Client: The target is a cytochrome c oxidase assembly protein from Saccharomycetales.

Target sequence: MSRASKITFALSTLFTVASVVMVYDLQESEREAIAMGPVKDAKRVKEKEEDRLKEQLAKERKKELNRLEHLEQIELKKKYESMQPLSNVTLTAEDE

Starting minibinder: SPDEEAAAKVSRKAEGHVGFITDLIIAGVSMILEDLAENPDASKEEIEEILNAIATIIEIGAATIELILSTAKQEEERKANN

The two are predicted to dock like this:
């Protein structure tokens, strides 16, 4: 088994475990907050805060997906440049 | 208010989790690229395997981030509907 396959398997396992732990942690945080006191009069302020939080979460999701997509494009370019220069040299070595 | 504080707590935790996963992705990709650099005699099959591993890590990492953000959004919306 190659090193890359070992690293990939280890990271995939880690991501699976981390996702379970992190989802649990997010749900646990909510339970702690439910034990709060009696506040009903802040509904309209709550709605404004929820809208801002939704926008911030959407921005964070976009930012992280864009970073990952950019990283993937960089790494795929490296892959093609490693393979393609040999083909390009053959083609550009001209012709006949 | 407690509901706003609960929503902010979920958002802060989600941001931390996303950042951690993103850092793991970058570290994993960097480790695999270093492994490639340490093996200059790698065959074309080994190089292909390495590049496929990088793509796999990015795909799984992105899916993990989407799961975390979807969970956080779902918890925020559930509170808003109650």
């Amino acid at each position: 088994m190659s090193r890359a396959s070992k690293i990939t398997f280890a990271l995939s396992t880690l991501f699976t475990v981390a996702s379970v732990v992190m989802v649990y942690d997010l749900q646990e945080s909510e339970r702690e907050a439910i034990a709060m006191g009696p506040v009903k009069d802040a509904k309209r302020v709550k709605e404004k805060e929820e809208d801002r939080l939704k926008e911030q979460l959407a921005k964070e999701r976009k930012k992280e997906l864009n970073r990952l997509e950019h990283l993937e494009q960089i790494e795929l370019k490296k892959k093609y440049e490693s393979m393609q220069p040999l083909s390009n040299v053959t083609l550009t070595a001209e012709d006949e | 208010s407690p509901d706003e504080e609960a929503a902010a707590k979920v958002s802060r935790k989600a941001e931390g989790h996303v950042g951690f996963i993103t850092d793991l992705i970058i570290a994993g990709v960097s480790m695999i690229l270093e492994d490639l650099a340490e093996n200059p005699d790698a065959s074309k099959e080994e190089i292909e395997e390495i590049l496929n591993a990088i793509a796999t890590i990015i795909e799984i990492g992105a899916a993990t981030i989407e799961l975390i953000l979807s969970t956080a959004k779902q918890e925020e919306e559930r509170k808003a509907n109650n």

Consultant: Every structure and binding effect here is computed, not measured.

Client: The first variant is R78N, near the end of the binder's second helix. What does it do?

Consultant: The starting binder has no reliable placement on the target, so Arg78's partners are unknown. The replacement is predicted to be neutral. It trades a long, positive side chain for a short amide, and the parent sequence, meaning the best design so far, stays the same.

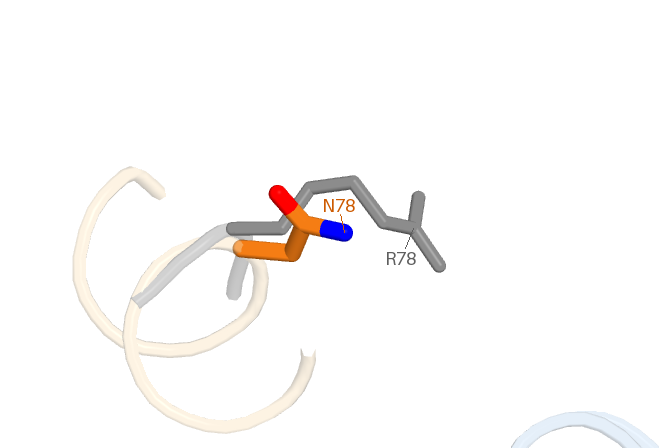
R78N, with the old side chain gray and the new one orange; target residues, blue in close-ups, are too distant to appear here. Dashes in these pictures mark polar contacts in a single prediction; the text counts only contacts that most of the models share.

Client: What about K9L with E15A, in the first helix?

Consultant: Neither Lys9 nor Glu15 can be assigned a contact. Computed binding stays about level, and removing these opposite charges leaves the placement uncertain.

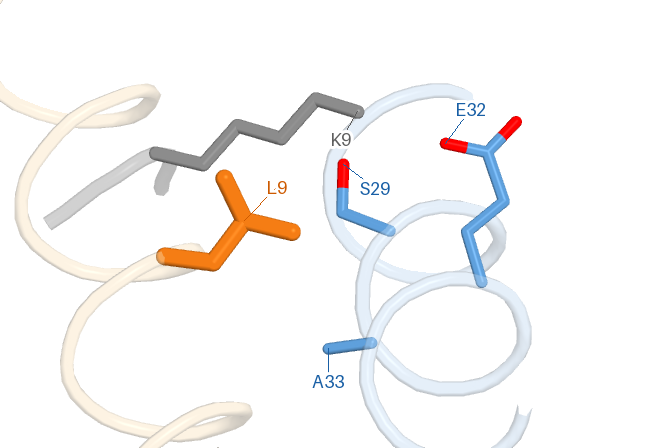
K9L beside target Ser29, Glu32 and Ala33.

Client: And H17F with F20I, further along that helix?

Consultant: What His17 and Phe20 touch is also unclear. The pair is predicted to be neutral. A polar ring becomes a nonpolar one and an aromatic side chain becomes aliphatic, but their separate effects are unknown.

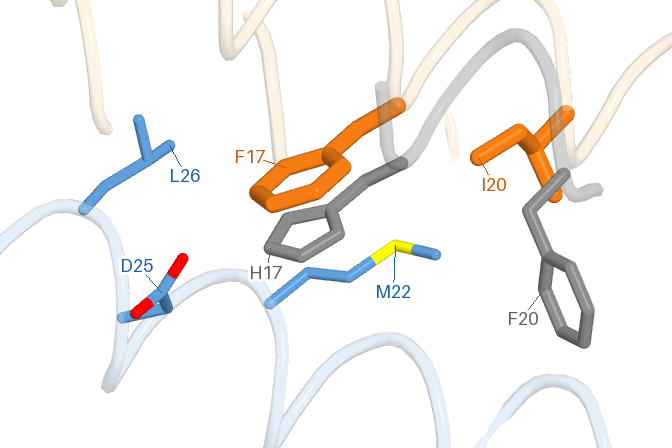
H17F and F20I with target Met22, Asp25 and Leu26.

Client: How does E49P fare, in the second helix?

Consultant: The binder's Glu49 has no established partner. Computed binding hardly moves. Proline often disrupts helices, though a penalty may be hard to see in a binder that lacks a settled position.

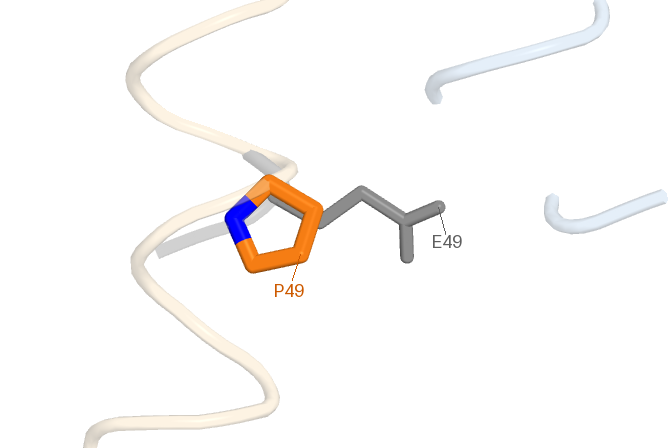
E49P, with no target residue near enough to draw.

Client: Suppose A8I in the first helix is paired with I65K in the second?

Consultant: Contacts for Ala8 and Ile65 are unresolved, and the combination is predicted to be neutral. Adding nonpolar bulk at one site and charge at the other still gives no dependable complex.

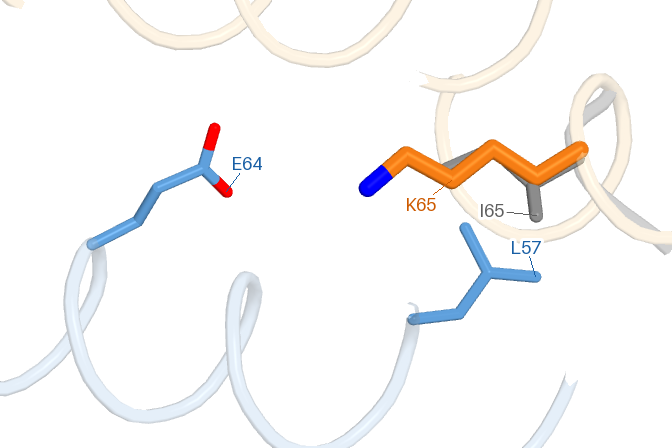
I65K near target Leu57 and Glu64.

Client: What happens with T56V?

Consultant: Thr56 lies in the second helix, its partners undetermined. Computed binding is essentially unchanged. Valine keeps threonine's branched shape while swapping a hydroxyl for a methyl, perhaps too mild a change to register.

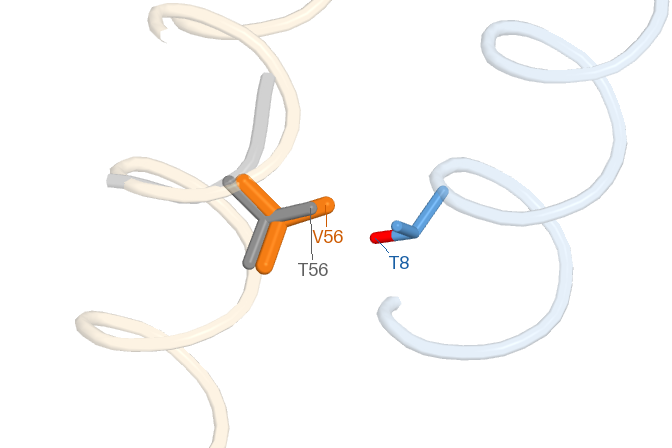
T56V next to target Thr8.

Client: Back in the first helix, what does H17R do?

Consultant: His17 still has no trustworthy contacts. This replacement is predicted to be deleterious. Since phenylalanine was tolerated here alongside F20I, arginine's charge or length may be responsible, but there is no reliable structure to confirm it.

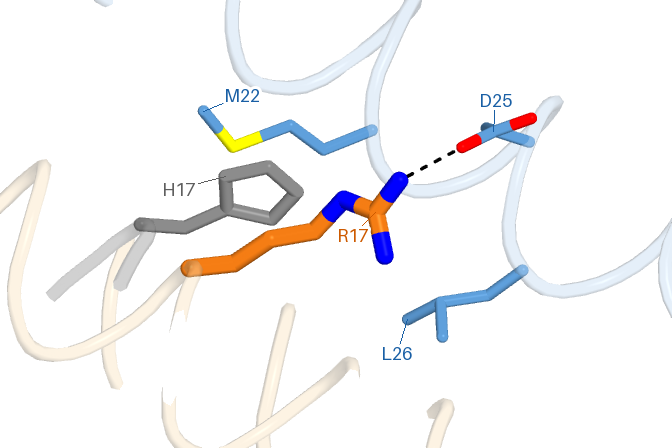
H17R with target Met22, Asp25 and Leu26.

Client: And I21R together with L24A?

Consultant: Ile21 and Leu24 sit about a turn apart on the first helix, with no defined partners. Computed binding goes down. The variant may spoil a nonpolar patch by adding charge and removing bulk, although neither replacement can be blamed alone.

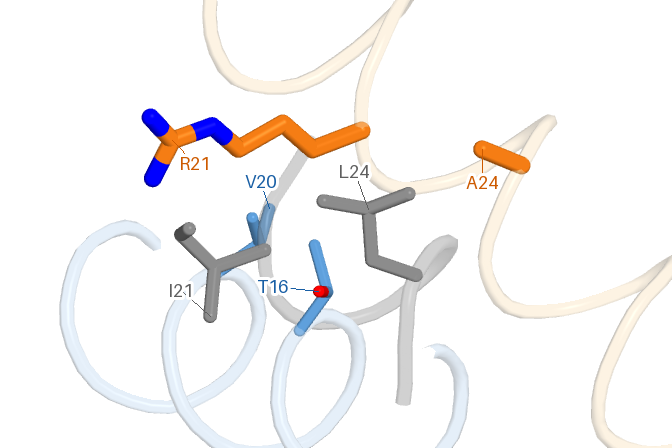
I21R and L24A with target Thr16 and Val20.

Client: What comes of L51M, in the second helix?

Consultant: Leu51 cannot be placed against the target with any certainty. The change is predicted to be neutral, plausibly because methionine is also nonpolar and similar in size.

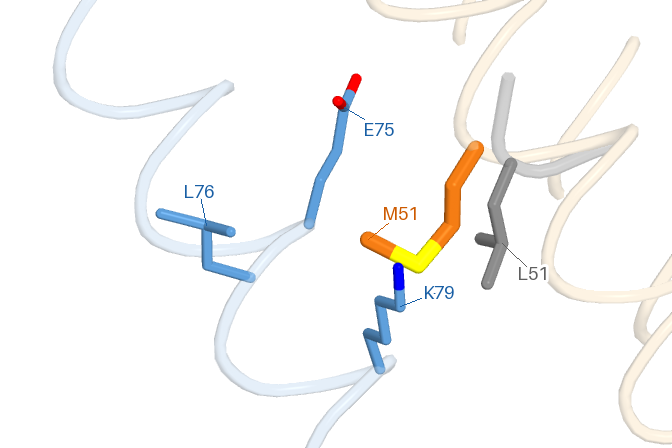
L51M beside target Glu75, Leu76 and Lys79.

Client: How about G61W?

Consultant: Gly61 is midway along the second helix, and its surroundings on the target are uncertain. With tryptophan there, computed binding goes down. The large ring may be hard to accommodate, but the model is too unsettled to show why.

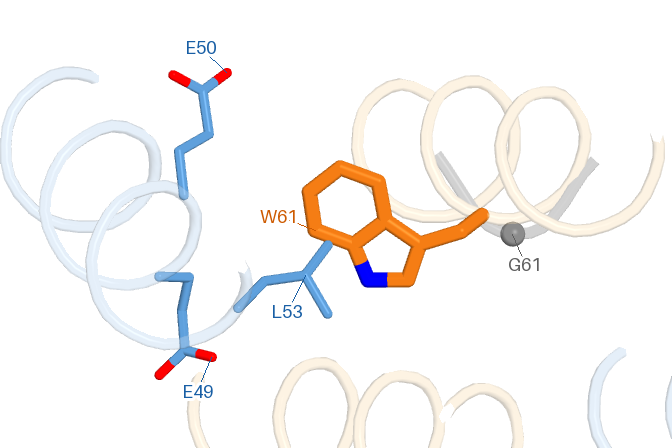
G61W with target Glu49, Glu50 and Leu53.

Client: On the same helix, what about I57L with A72K?

Consultant: Ile57 and Ala72 have no dependable contacts. The pair is predicted to be deleterious, with no structural explanation available. The starting design remains the parent sequence.

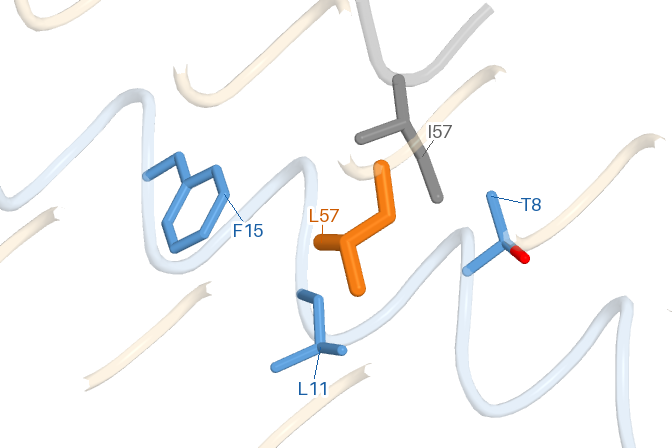
I57L near target Thr8, Leu11 and Phe15.

Client: What do D3K and E76I do, at opposite ends of the binder?

Consultant: Asp3, early in the first helix, and Glu76, late in the second, have no assignable partners. Computed binding goes up, and this variant becomes the parent sequence. The binder now takes a defined position, with Lys3 against target Val39 and Lys46, and Ile76 against target Glu50.

Removing negative charge near an acidic stretch of the target may help, and both new side chains offer more hydrocarbon for packing. Because they arrive together, neither gets sole credit.

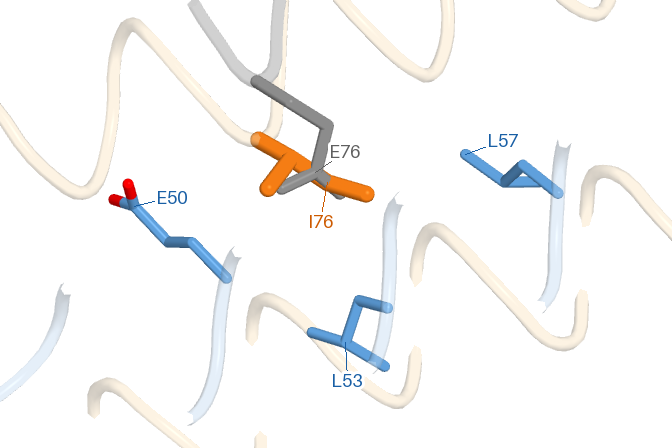
E76I with target Glu50, Leu53 and Leu57.

Client: From that parent sequence, how does I25V with L51F compare?

Consultant: Ile25, in the first helix, rests against target Phe15 and Leu68, while Leu51, in the second, meets target Lys79. The variant is predicted to be deleterious and is set aside. Val25 keeps Phe15 but loses Leu68, and Phe51 lies against target Glu75 instead of Lys79.

The binder shifts, bringing its Ile60 to target Ser12 but giving up contacts with target Leu57, Glu60 and Lys78. Valine's shorter reach, phenylalanine's bulk or both could be responsible.

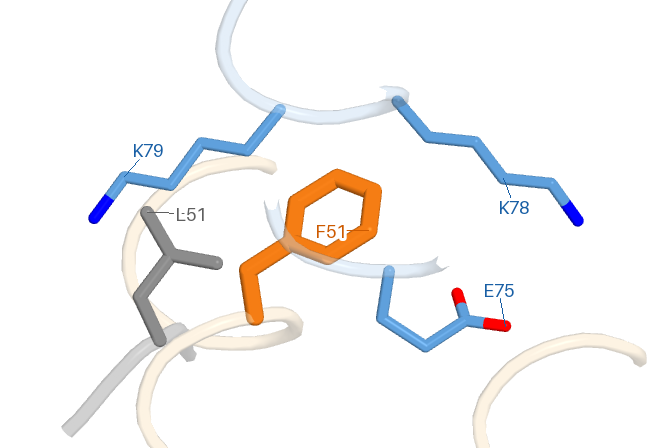
L51F beside target Glu75, Lys78 and Lys79.

Client: What if each helix gets a tryptophan, through I21W and G61W?

Consultant: The binder's Ile21 nestles against target Phe15 and Met22, and its Gly61 only grazes Phe15. Computed binding goes down sharply, and the binder no longer has a credible placement. Two bulky rings probably crowd the area around Phe15. G61W alone was already unfavorable in the starting design, so I21W's share is uncertain.

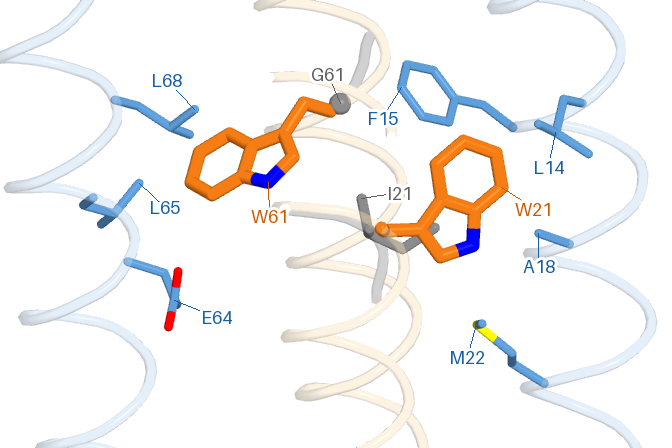
I21W and G61W amid target residues including Phe15, Met22, Glu64 and Leu68.

Client: What is the effect of I60E, in the second helix?

Consultant: Ile60 leans on target Phe15. The replacement is predicted to be beneficial and joins the parent sequence. The binder's new Glu60 still touches Phe15 and adds a hydrogen bond to target Ser12.

Glutamate probably suits this spot because its methylene groups can lie against the ring while its carboxylate reaches the serine hydroxyl. The gain comes despite a shift that separates binder Glu4 from target Glu49, and binder Val18 and Thr22 from target Glu64.

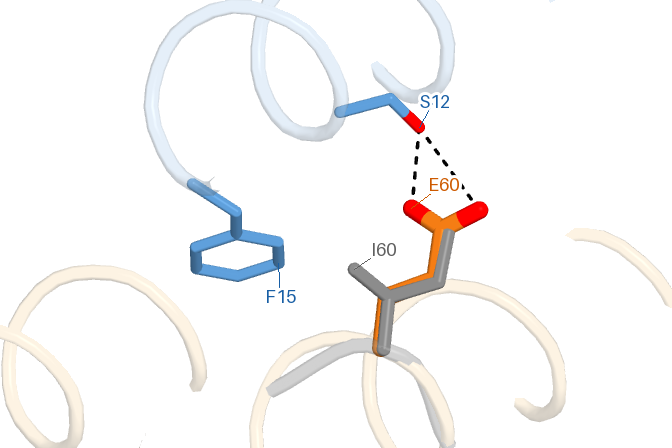
I60E with target Ser12 and Phe15.

Client: How about H17L combined with R78G?

Consultant: In the current parent sequence, His17 on the first helix contacts target Met22 and Leu26 and hydrogen-bonds to target Asp25. Arg78 on the second forms a salt bridge with target Glu30. The pair is predicted to be strongly deleterious, and no reliable complex remains.

Leucine cannot supply that hydrogen bond, while glycine removes the charge and may loosen the helix. Either could matter. H17F and R78N appeared in neutral variants, but that was in a binder with no settled interface to lose.

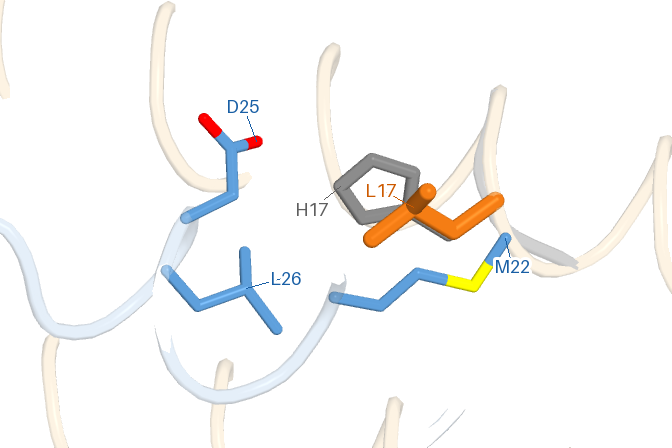
H17L near target Met22, Asp25 and Leu26.

Client: What does E75A do, late in the second helix?

Consultant: The binder's Glu75 lies against target Gln27. Computed binding goes down, so the parent sequence is kept. Ala75 touches target Glu30 instead, and the binder moves, its Thr64 losing target Ser19.

There are gains too: binder Glu4 meets target Glu49, binder Thr22 hydrogen-bonds to target Glu64, and binder Glu77 forms a salt bridge with target Lys54. The contacts do not readily explain the decline.

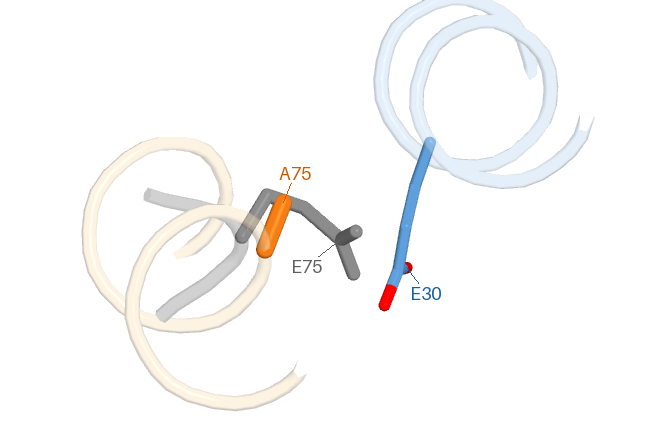
E75A beside target Glu30.

Client: And L24V, in the first helix?

Consultant: Leu24 sits against target Phe15. The replacement is predicted to be neutral and is not carried forward. After a shift in the binder's position, Val24 touches both Leu14 and Phe15 of the target, suggesting that a somewhat smaller nonpolar side chain can serve this patch about equally well.

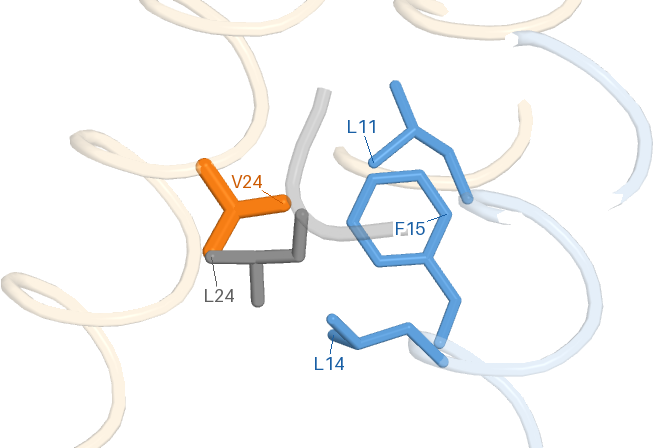
L24V with target Leu11, Leu14 and Phe15.

Client: What happens when E75A comes with K79I, a turn further along the second helix?

Consultant: The binder's Glu75 contacts target Gln27, as before, and its Lys79 just brushes target Ser29. Computed binding goes up by a large margin, and both replacements are kept. Ala75 meets target Glu30, while Ile79 settles against target Glu30 and Ala33.

As the binder repositions, its Lys13 hydrogen-bonds to target Ser29, and its Lys3 and Glu15 reach target Val39 and Gln56, respectively. Its Thr64 again loses target Ser19. Since E75A alone is unfavorable in the same parent sequence, the gain points to K79I, at least alongside Ala75. Isoleucine probably covers Ala33's methyl group and Glu30's hydrocarbon stem better than a flexible lysine does.

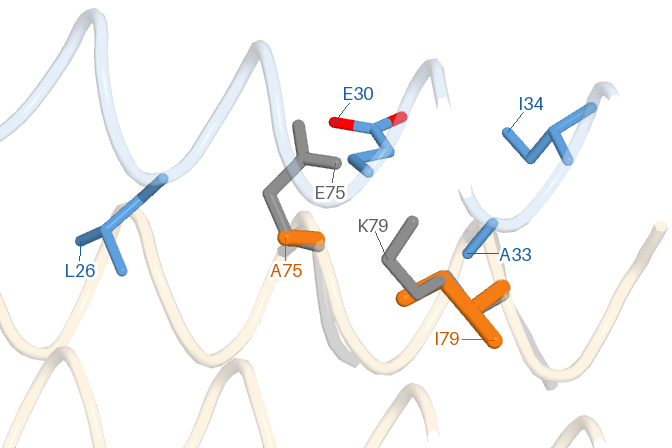
E75A and K79I with target Leu26, Glu30, Ala33 and Ile34.

Client: Which design ranks best overall?

Consultant: That variant does. It carries D3K, I60E, E75A, E76I and K79I, has a confidently modelled interface, and ranks far above the start in predicted binding.

Its sequence is: SPKEEAAAKVSRKAEGHVGFITDLIIAGVSMILEDLAENPDASKEEIEEILNAIATIIEEGAATIELILSTAKQAIERIANN

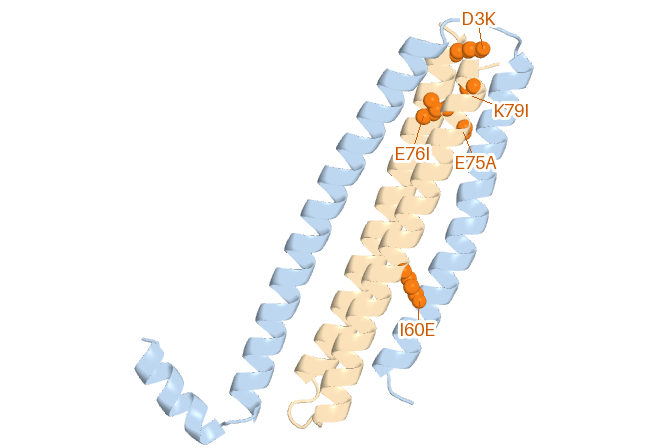
The whole final complex, with the target pale blue, the binder pale orange and side chains that differ from the start as orange spheres.

Client: So what does this target want from a binder?

Consultant: The predictions favor moderately sized nonpolar side chains around target Phe15 and Met22. Binder Ile21, Leu24, Ile25 and Ile57 meet the former, and Phe20, Ile21 and Ile68 the latter. Valine is tolerated at binder position 24.

Beside that patch, they favor side chains that both pack and hydrogen-bond: binder His17 reaches target Asp25, and binder Glu60 reaches target Ser12. Modelled salt bridges add to the interface, including binder Arg78 with target Glu30 and binder Lys13 with target Asp25, though their individual worth in this complex is untested.

Near the binder's ends, the clearest preference is for a nonpolar side chain, isoleucine, at position 79, facing target Glu30 and Ala33, with Ala75 beside it. Binder Lys3 and Ile76 are favored as a pair over the original acidic residues, and in the final model they touch target Val39 and Glu49, respectively.

The predictions argue against tryptophan at binder position 61, arginine at 17, and E75A without K79I. They also disfavor I21R with L24A, I25V with L51F, and I57L with A72K. The largest predicted losses come from placing two tryptophans near target Phe15 and from giving up the binder's His17 and Arg78 together.